# Reviewing a nanobody against an Agrobacterium RelE/ParE toxin

The site on this Agrobacterium type II toxin-antitoxin system RelE/ParE family toxin poses a mixed chemical problem. Long, positively charged side chains lie alongside hydrophobic groups and a glycine-containing loop with exposed backbone. A binder has to cover this uneven surface while making up for the water it strips from polar atoms.

Target sequence: MKLRKPFWTTAAREDLFDDHIYIAVENPAAADRFVFDLEAKVRAFAERGLTGVRRDELGRGLRSFTYQKRIVVFQATEEELIVLRILHGHQDLSAIDFKQEEN

Starting nanobody (VHH), 120 residues: QVQLVESGGGMVQPGGSLRLSCAASGFTISKYEMSWVRRAPGKGPEWVSDISDDDDITYYADSVKGRFTISRDNAKNTLYLQMNSLKPEDTALYYCVKIDYRGGNEIESWGQGTQVTVSS

Here is the predicted structure of the unmutated complex.
């Protein structure tokens, strides 16, 4: 039984794709597993109704959780968990645009 | 020491009400995300309700929306689940769960559970 369902913005899908390419250079099987496991984690987070860590310093109403040295930045509505970006833990967060895309 | 002690369970007729309590010690309940999770006989855990750590944003499973209300009393360091219009399918062992996001993944601390039995 699920409380919310995930929605992936274009920027988040691009981040996920970039992560896959980066890992796949050295290990294609590890890249596939990372993507599968991260997608499963996001789905579980949405379906359990988890709210994560408040990140108002990155933008009003933004929240996050961490998975394998990545920061998943999201916004939640009553019906959806909207994944905005997937960032590396040491990335300069002040330079990133978290504006939600239409679609 | 982190401790979560649920209470307030019992036997009730369909349509009845119960209020579950979860007394927290070893941490400040308002600083952590909290959940109620139930386990019916022979079934895996079902996430019933969730309350955020700072804005009191709440979530409910569809099966309990409109009937159950999660809340907390920070002065008593206690989490509550008000259960109204109870149905036989609400029969389960109910757990209070603290969720801690330190160290990269969520870390869950579970109470011992309190039994709710709804029988006609």
């Amino acid at each position: 039984m699920k409380l919310r369902k995930p929605f992936w913005t274009t920027a988040a899908r691009e981040d996920l794709f970039d992560d896959h390419i980066y890992i796949a250079v050295e290990n294609p099987a590890a890249a596939d597993r990372f993507v599968f496991d991260l997608e499963a984690k996001v789905r579980a987070f949405a379906e359990r109704g988890l709210t994560g860590v408040r990140r108002d310093e990155l933008g009003r109403g933004l929240r996050s959780f961490t998975y394998q040295k990545r920061i998943v930045v999201f916004q939640a509505t009553e019906e959806e968990l909207i994944v905005l970006r997937i960032l590396h833990g040491h990335q300069d967060l002040s330079a990133i645009d978290f504006k939600q895309e239409e679609n | 020491q982190v401790q979560l002690v649920e209470s307030g369970g019992g036997m009730v007729q369909p349509g009845g009400s119960l209020r579950l309590s979860c007394a927290a010690s070893g941490f400040t309940i308002s600083k952590y995300e909290m959940s109620w999770v139930r386990r019916a006989p022979g079934k895996g855990p079902e996430w019933v309700s969730d309350i955020s750590d700072d804005d009191d944003i709440t979530y409910y499973a569809d099966s309990v929306k409109g009937r159950f209300t999660i809340s907390r009393d920070n002065a008593k360091n206690t989490l509550y689940l008000q259960m109204n219009s109870l149905k036989p399918e609400d029969t389960a062992l109910y757990y209070c769960v603290k969720i801690d996001y330190r160290g990269g993944n969520e870390i869950e601390s579970w109470g011992q559970g309190t039994q709710v039995t709804v029988s006609s």

All structures and binding effects described here come from computation, and none has been measured at the bench. Numbering runs sequentially along each chain and follows no antibody scheme. Each candidate is built from, and compared with, the best design so far, called the template.

In the starting model, binder E33 and Y101 meet the target loop spanning L50 to V53. Binder D53 and D54 face target R54 and R63, while binder E106 and E108 face target K41 and R48.

## 1. Y59I/E106I

Y59I in CDR2 and E106I in CDR3 are together predicted to be advantageous. Binder Y59 hydrogen-bonds to target R4 and lies against R4, G49 and T51; isoleucine keeps only the packing with R4 and G49. At position 106, salt bridges to target K41 and R48 give way to contact with F45. Binder D53 also gains a hydrogen bond to the target R54 backbone, while binder D54 comes near the like-charged target D56.

Nonpolar burial may outweigh the lost polar bonds, though the pairing hides each change's share. This candidate becomes the template.

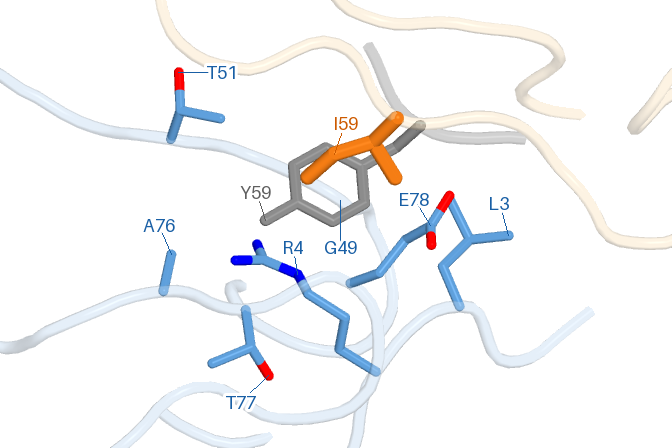
Y59I near target R4, G49 and T51, with the old side chain in gray, the new one in orange and target residues in blue. These views use one predicted model apiece and draw its polar contacts as dashes; the description keeps to bonds found in a majority of the models.

## 2. D54S/E108V

Combining D54S with E108V is predicted to be severely damaging. In the template, binder D54 forms salt bridges with target R54 and R63, and binder E108 with R48. The candidate has no reliable placement on the toxin. Removing two acids from a basic site is a plausible cause, but either change could dominate.

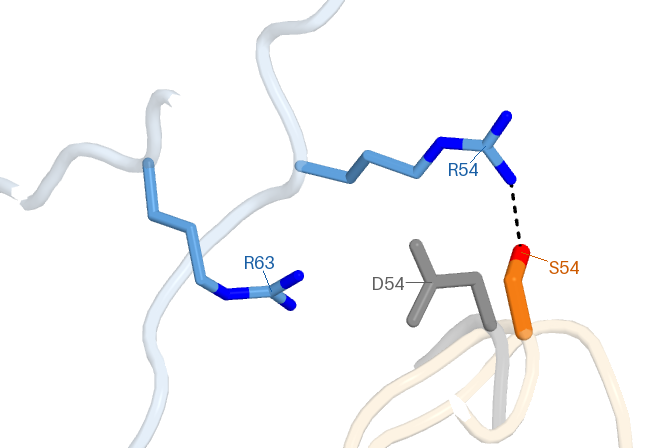
D54S beside target R54 and R63.

## 3. I106L

For I106L, the predicted effect is very damaging. Binder I106 rests against target F45, whereas the leucine version yields no dependable complex. The two side chains share size and hydrophobicity, so the position of the branch may matter, either for meeting the ring or for shaping CDR3.

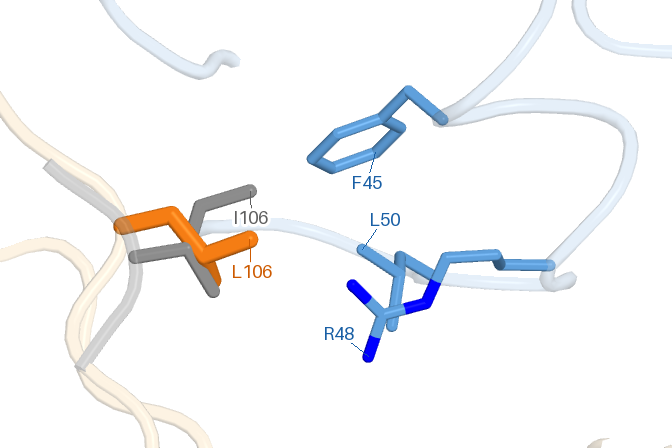
I106L with target F45, R48 and L50.

## 4. Y101N

Y101N, in CDR3, is predicted to be highly damaging. The tyrosine covers target F45, G52 and V53 and hydrogen-bonds to the G52 backbone. With asparagine, the binding arrangement becomes uncertain. An amide can form hydrogen bonds too, but probably lacks the reach and broad face needed here.

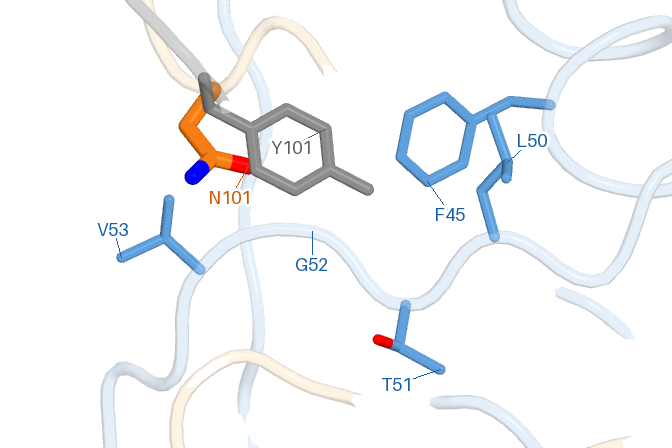
Y101N facing target F45, G52 and V53.

## 5. Y101V/E108D

The prediction for Y101V/E108D is strongly damaging, and no credible docking emerges. Valine removes the ring and hydroxyl that binder Y101 presents to target F45 and G52. Aspartate retains the charge at binder position 108 but has less reach toward target R48. Both losses could contribute.

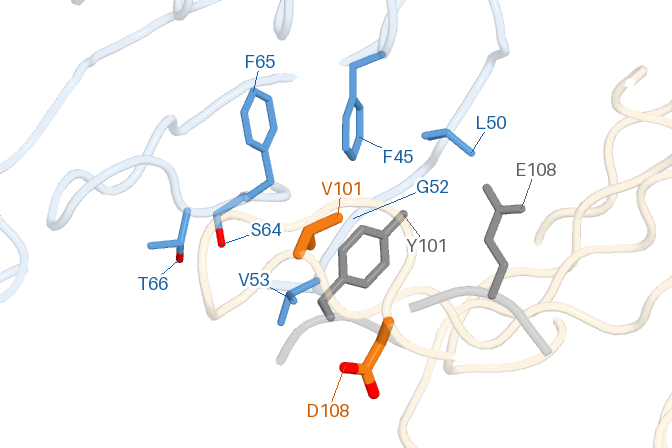
The Y101V/E108D candidate near target F45, G52 and V53.

## 6. D50T

In CDR2, D50T is predicted to be damaging. Binder D50 only grazes target G49, L50 and T51, and threonine stays in similarly faint contact with G49 and T51. That small difference does not explain the result.

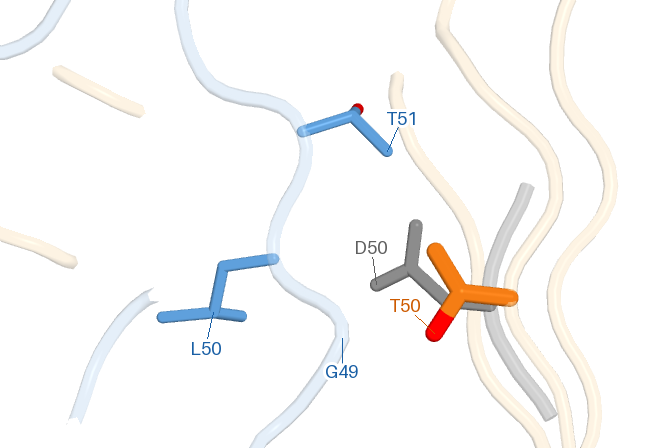
D50T next to target G49, L50 and T51.

## 7. D54E/E108Q

Together, D54E and E108Q are predicted to be severely damaging, leaving the complex poorly defined. Glutamate lengthens the binder acid that pairs with target R54 and R63, while glutamine neutralizes the one that pairs with R48. Loss of charge at position 108 is shared with candidate 2 and is a reasonable suspect, although neither candidate isolates it.

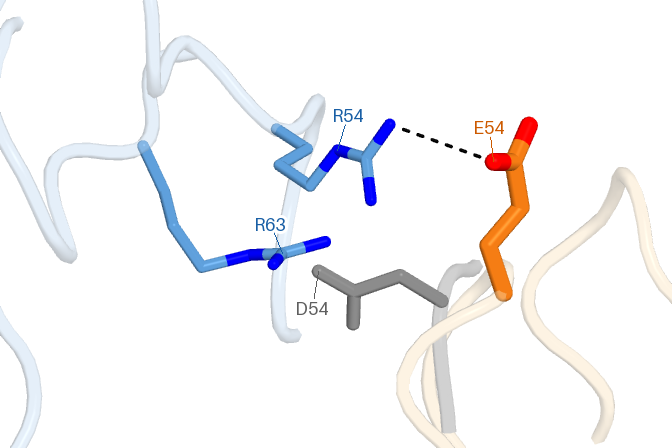
D54E alongside target R54 and R63.

## 8. D50Q

D50Q comes out as highly damaging in the prediction. Aspartate merely brushes the target stretch from G49 to T51, yet the glutamine variant cannot be placed with confidence. Since threonine also fares poorly, the short acid may suit a tight space or support the nanobody's own structure. The contacts cannot settle this.

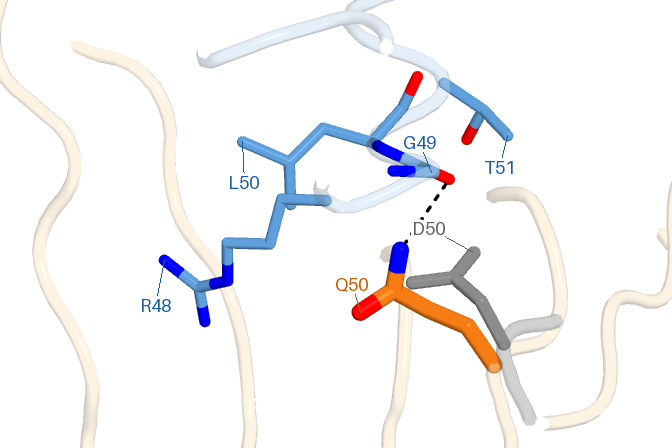
D50Q near target R48, G49, L50 and T51.

## 9. I57L

The CDR2 change I57L is predicted to be advantageous. Isoleucine touches only target T51; leucine keeps that contact and extends to A76 and T77. Moving the branch farther from the backbone appears to let the same nonpolar bulk cover more surface.

Elsewhere, binder A61 meets target L3, binder D54 is no longer close to target D56, and binder I59 leaves target G49. L57 is carried forward in the new template.

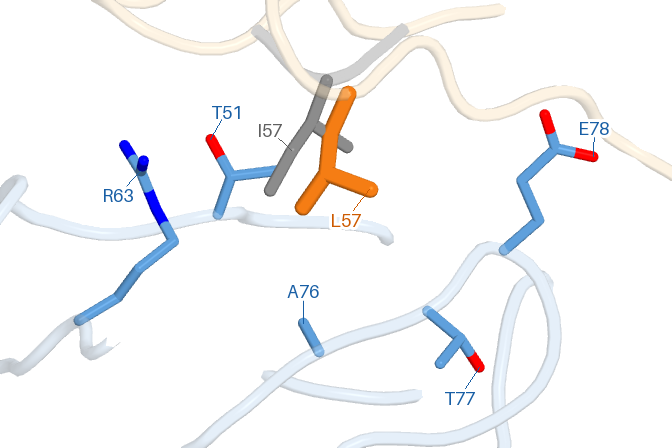
I57L among target T51, A76 and T77.

## 10. Y101L

With Y101L, the predicted outcome is very damaging. Leucine still lies against target F45 and G52, but the V53 contact and the hydrogen bond to the G52 backbone disappear. Hydrophobicity alone therefore seems insufficient: tyrosine supplies a flat packing surface and a polar bond from one residue.

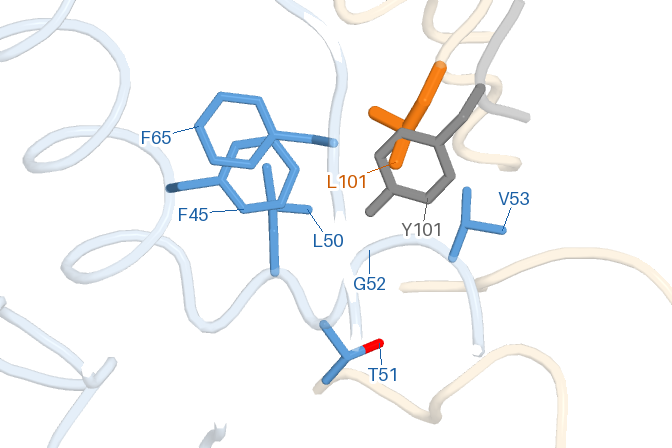
Y101L beside target F45, G52 and V53.

## 11. I59Y

I59Y, which restores the starting residue, is predicted to be strongly damaging. In the current template, binder I59 nestles against target L3, R4 and E78. Tyrosine instead contacts R48 and G49 and hydrogen-bonds to the E47 backbone, and the nanobody shifts. Binder D53, L57 and A61 lose their respective contacts with target R54, T77 and L3.

The larger ring seems incompatible with the template's fit despite its new hydrogen bond. This supports isoleucine in the present background, which differs from that of candidate 1.

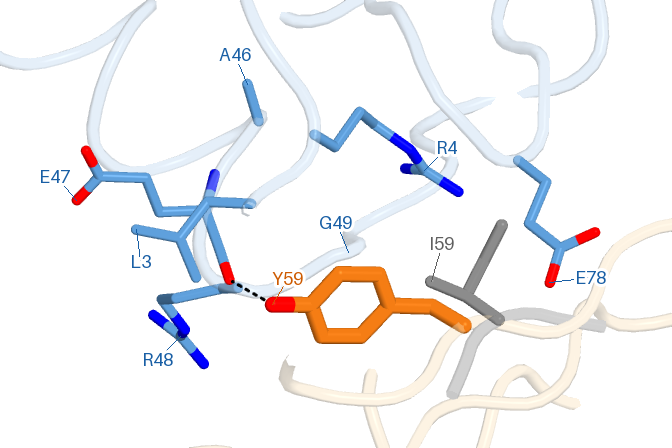
I59Y with target L3, R4, E47, R48, G49 and E78.

## 12. L57I/R102P

The pair L57I/R102P is predicted to be damaging. Binder L57 reaches target T51, A76 and T77, whereas isoleucine holds no consistent contact. Neither residue at binder position 102 engages the target steadily. The nanobody moves, and binder D50, D53 and I59 lose contacts with target G49, R54 and E78, respectively.

Losing leucine fits the lesson of candidate 9, but proline could also constrain CDR3 unfavorably.

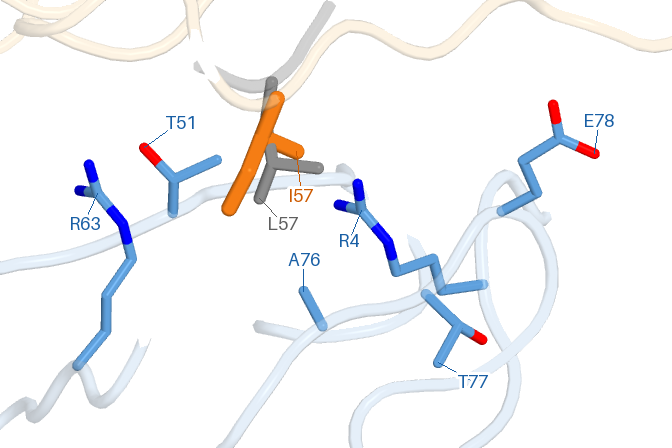
L57I near target T51, A76 and T77.

## 13. E33T

In CDR1, E33T is predicted to be severely damaging. Binder E33 lies along target L50 and T51, hydrogen-bonding to the T51 side chain and to the backbone of T51 and G52. No trustworthy arrangement is found with threonine, which is probably too short to reproduce the carboxylate's network.

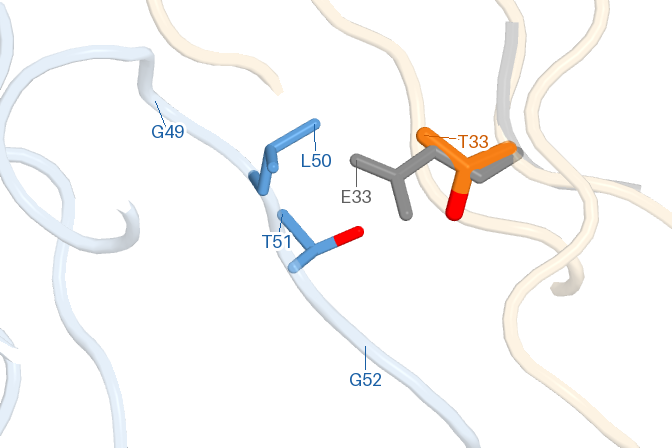
E33T laid onto the template's pose, beside target L50, T51 and G52.

## 14. D54T

D54T is predicted to be tolerated, leaving the design about level with the template. Threonine keeps the packing against target R54 but gives up the salt bridge to R63, and binder D53 loses its bond to the R54 backbone.

Charge at position 54 thus appears dispensable, perhaps because D53 offers another acid nearby. This adds indirect suspicion to the E108 changes in candidates 2 and 7. The template retains D54.

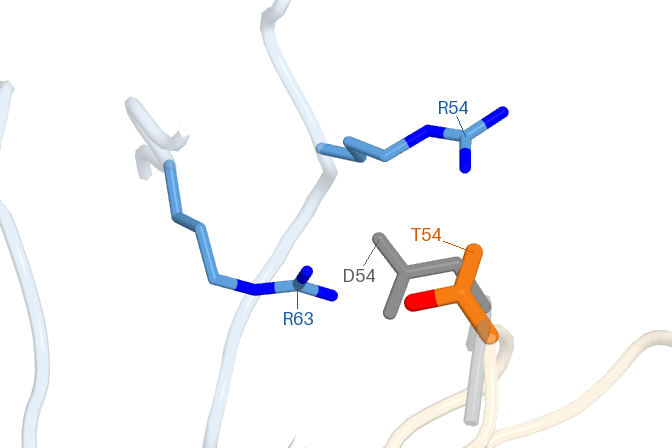
D54T facing target R54 and R63.

## 15. G104D

For G104D in CDR3, the predicted effect is advantageous. Glycine scarcely reaches target T66. Aspartate hydrogen-bonds to T66 and to the backbone of Y67 and Q68, and rests against Y67, while its own backbone bonds to target K41. Binder G103 adds a backbone bond to T66, and binder W47 meets target L3.

In exchange, binder E33 and D53 lose their bonds to the backbone of target G52 and R54, respectively, and binder L57 leaves T77. A carboxylate is well suited to accepting several hydrogen bonds, and the new network apparently outweighs these losses. This candidate becomes the template.

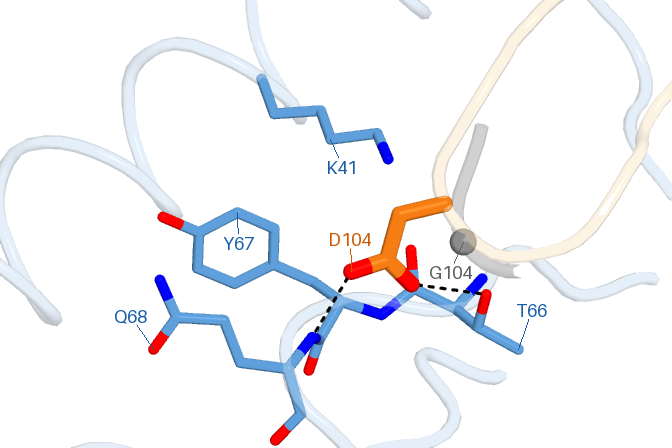
G104D with target K41, T66, Y67 and Q68.

## 16. Y101P

Y101P is predicted to be highly damaging, with no well-defined complex. Proline is unlikely to replace tyrosine's coverage of target F45, G52 and V53 or its hydrogen bond to G52, and it may also distort CDR3. The template stays unchanged.

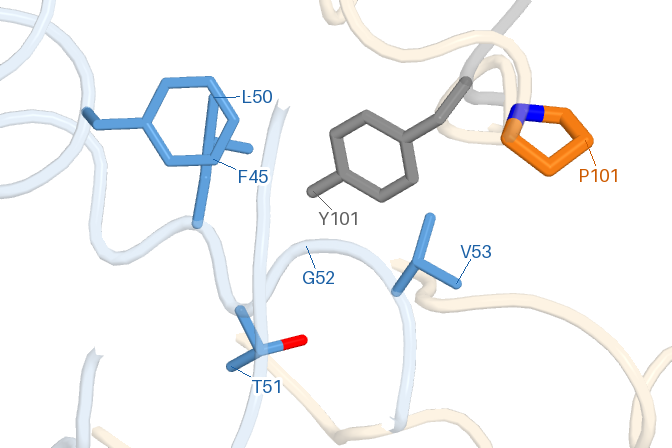
Y101P laid onto the template's pose, near target F45, G52 and V53.

## The resulting design

The best design is candidate 15, which carries I57L/Y59I/G104D/E106I. Together these changes are predicted to be strongly advantageous over the start, and the interface is modelled with confidence.

Final sequence: QVQLVESGGGMVQPGGSLRLSCAASGFTISKYEMSWVRRAPGKGPEWVSDISDDDDLTIYADSVKGRFTISRDNAKNTLYLQMNSLKPEDTALYYCVKIDYRGDNIIESWGQGTQVTVSS

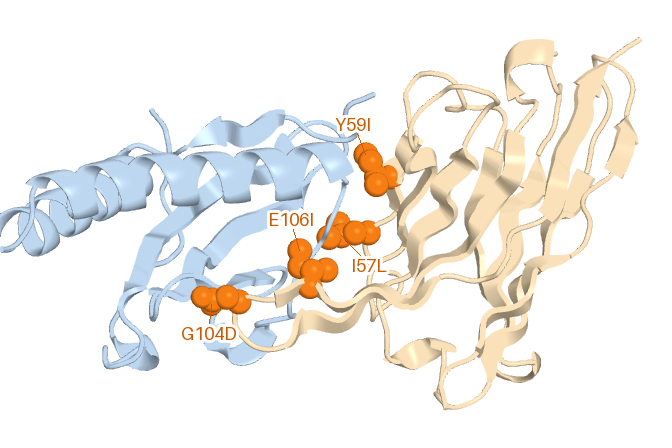
The whole final complex, with the target in pale blue, the binder in pale orange and side chains that differ from the start as orange spheres.

## What this target wants from a binder

At the target loop from L50 to V53, the predictions favor side chains that both pack and hydrogen-bond: glutamate at binder position 33 and tyrosine at 101. Around them, they favor specific aliphatic shapes, with binder L57 against target T51 and A76, I59 against L3, R4 and E78, and I106 against F45.

Acids are favored where they have defined partners, most clearly binder D104 at target T66 to Q68. Binder E108, paired with target R48, looks worth keeping, although it is never changed alone. Binder D53 pairs with R63 but is untested, while position 54 accepts threonine. Binder D50 is preferred to threonine or glutamine for reasons that remain unclear.

The predictions argue against smaller, nonaromatic residues at binder position 101, threonine at 33 and a return to tyrosine at 59. They also caution against treating leucine and isoleucine as interchangeable, since position 57 prefers the first and position 106 the second.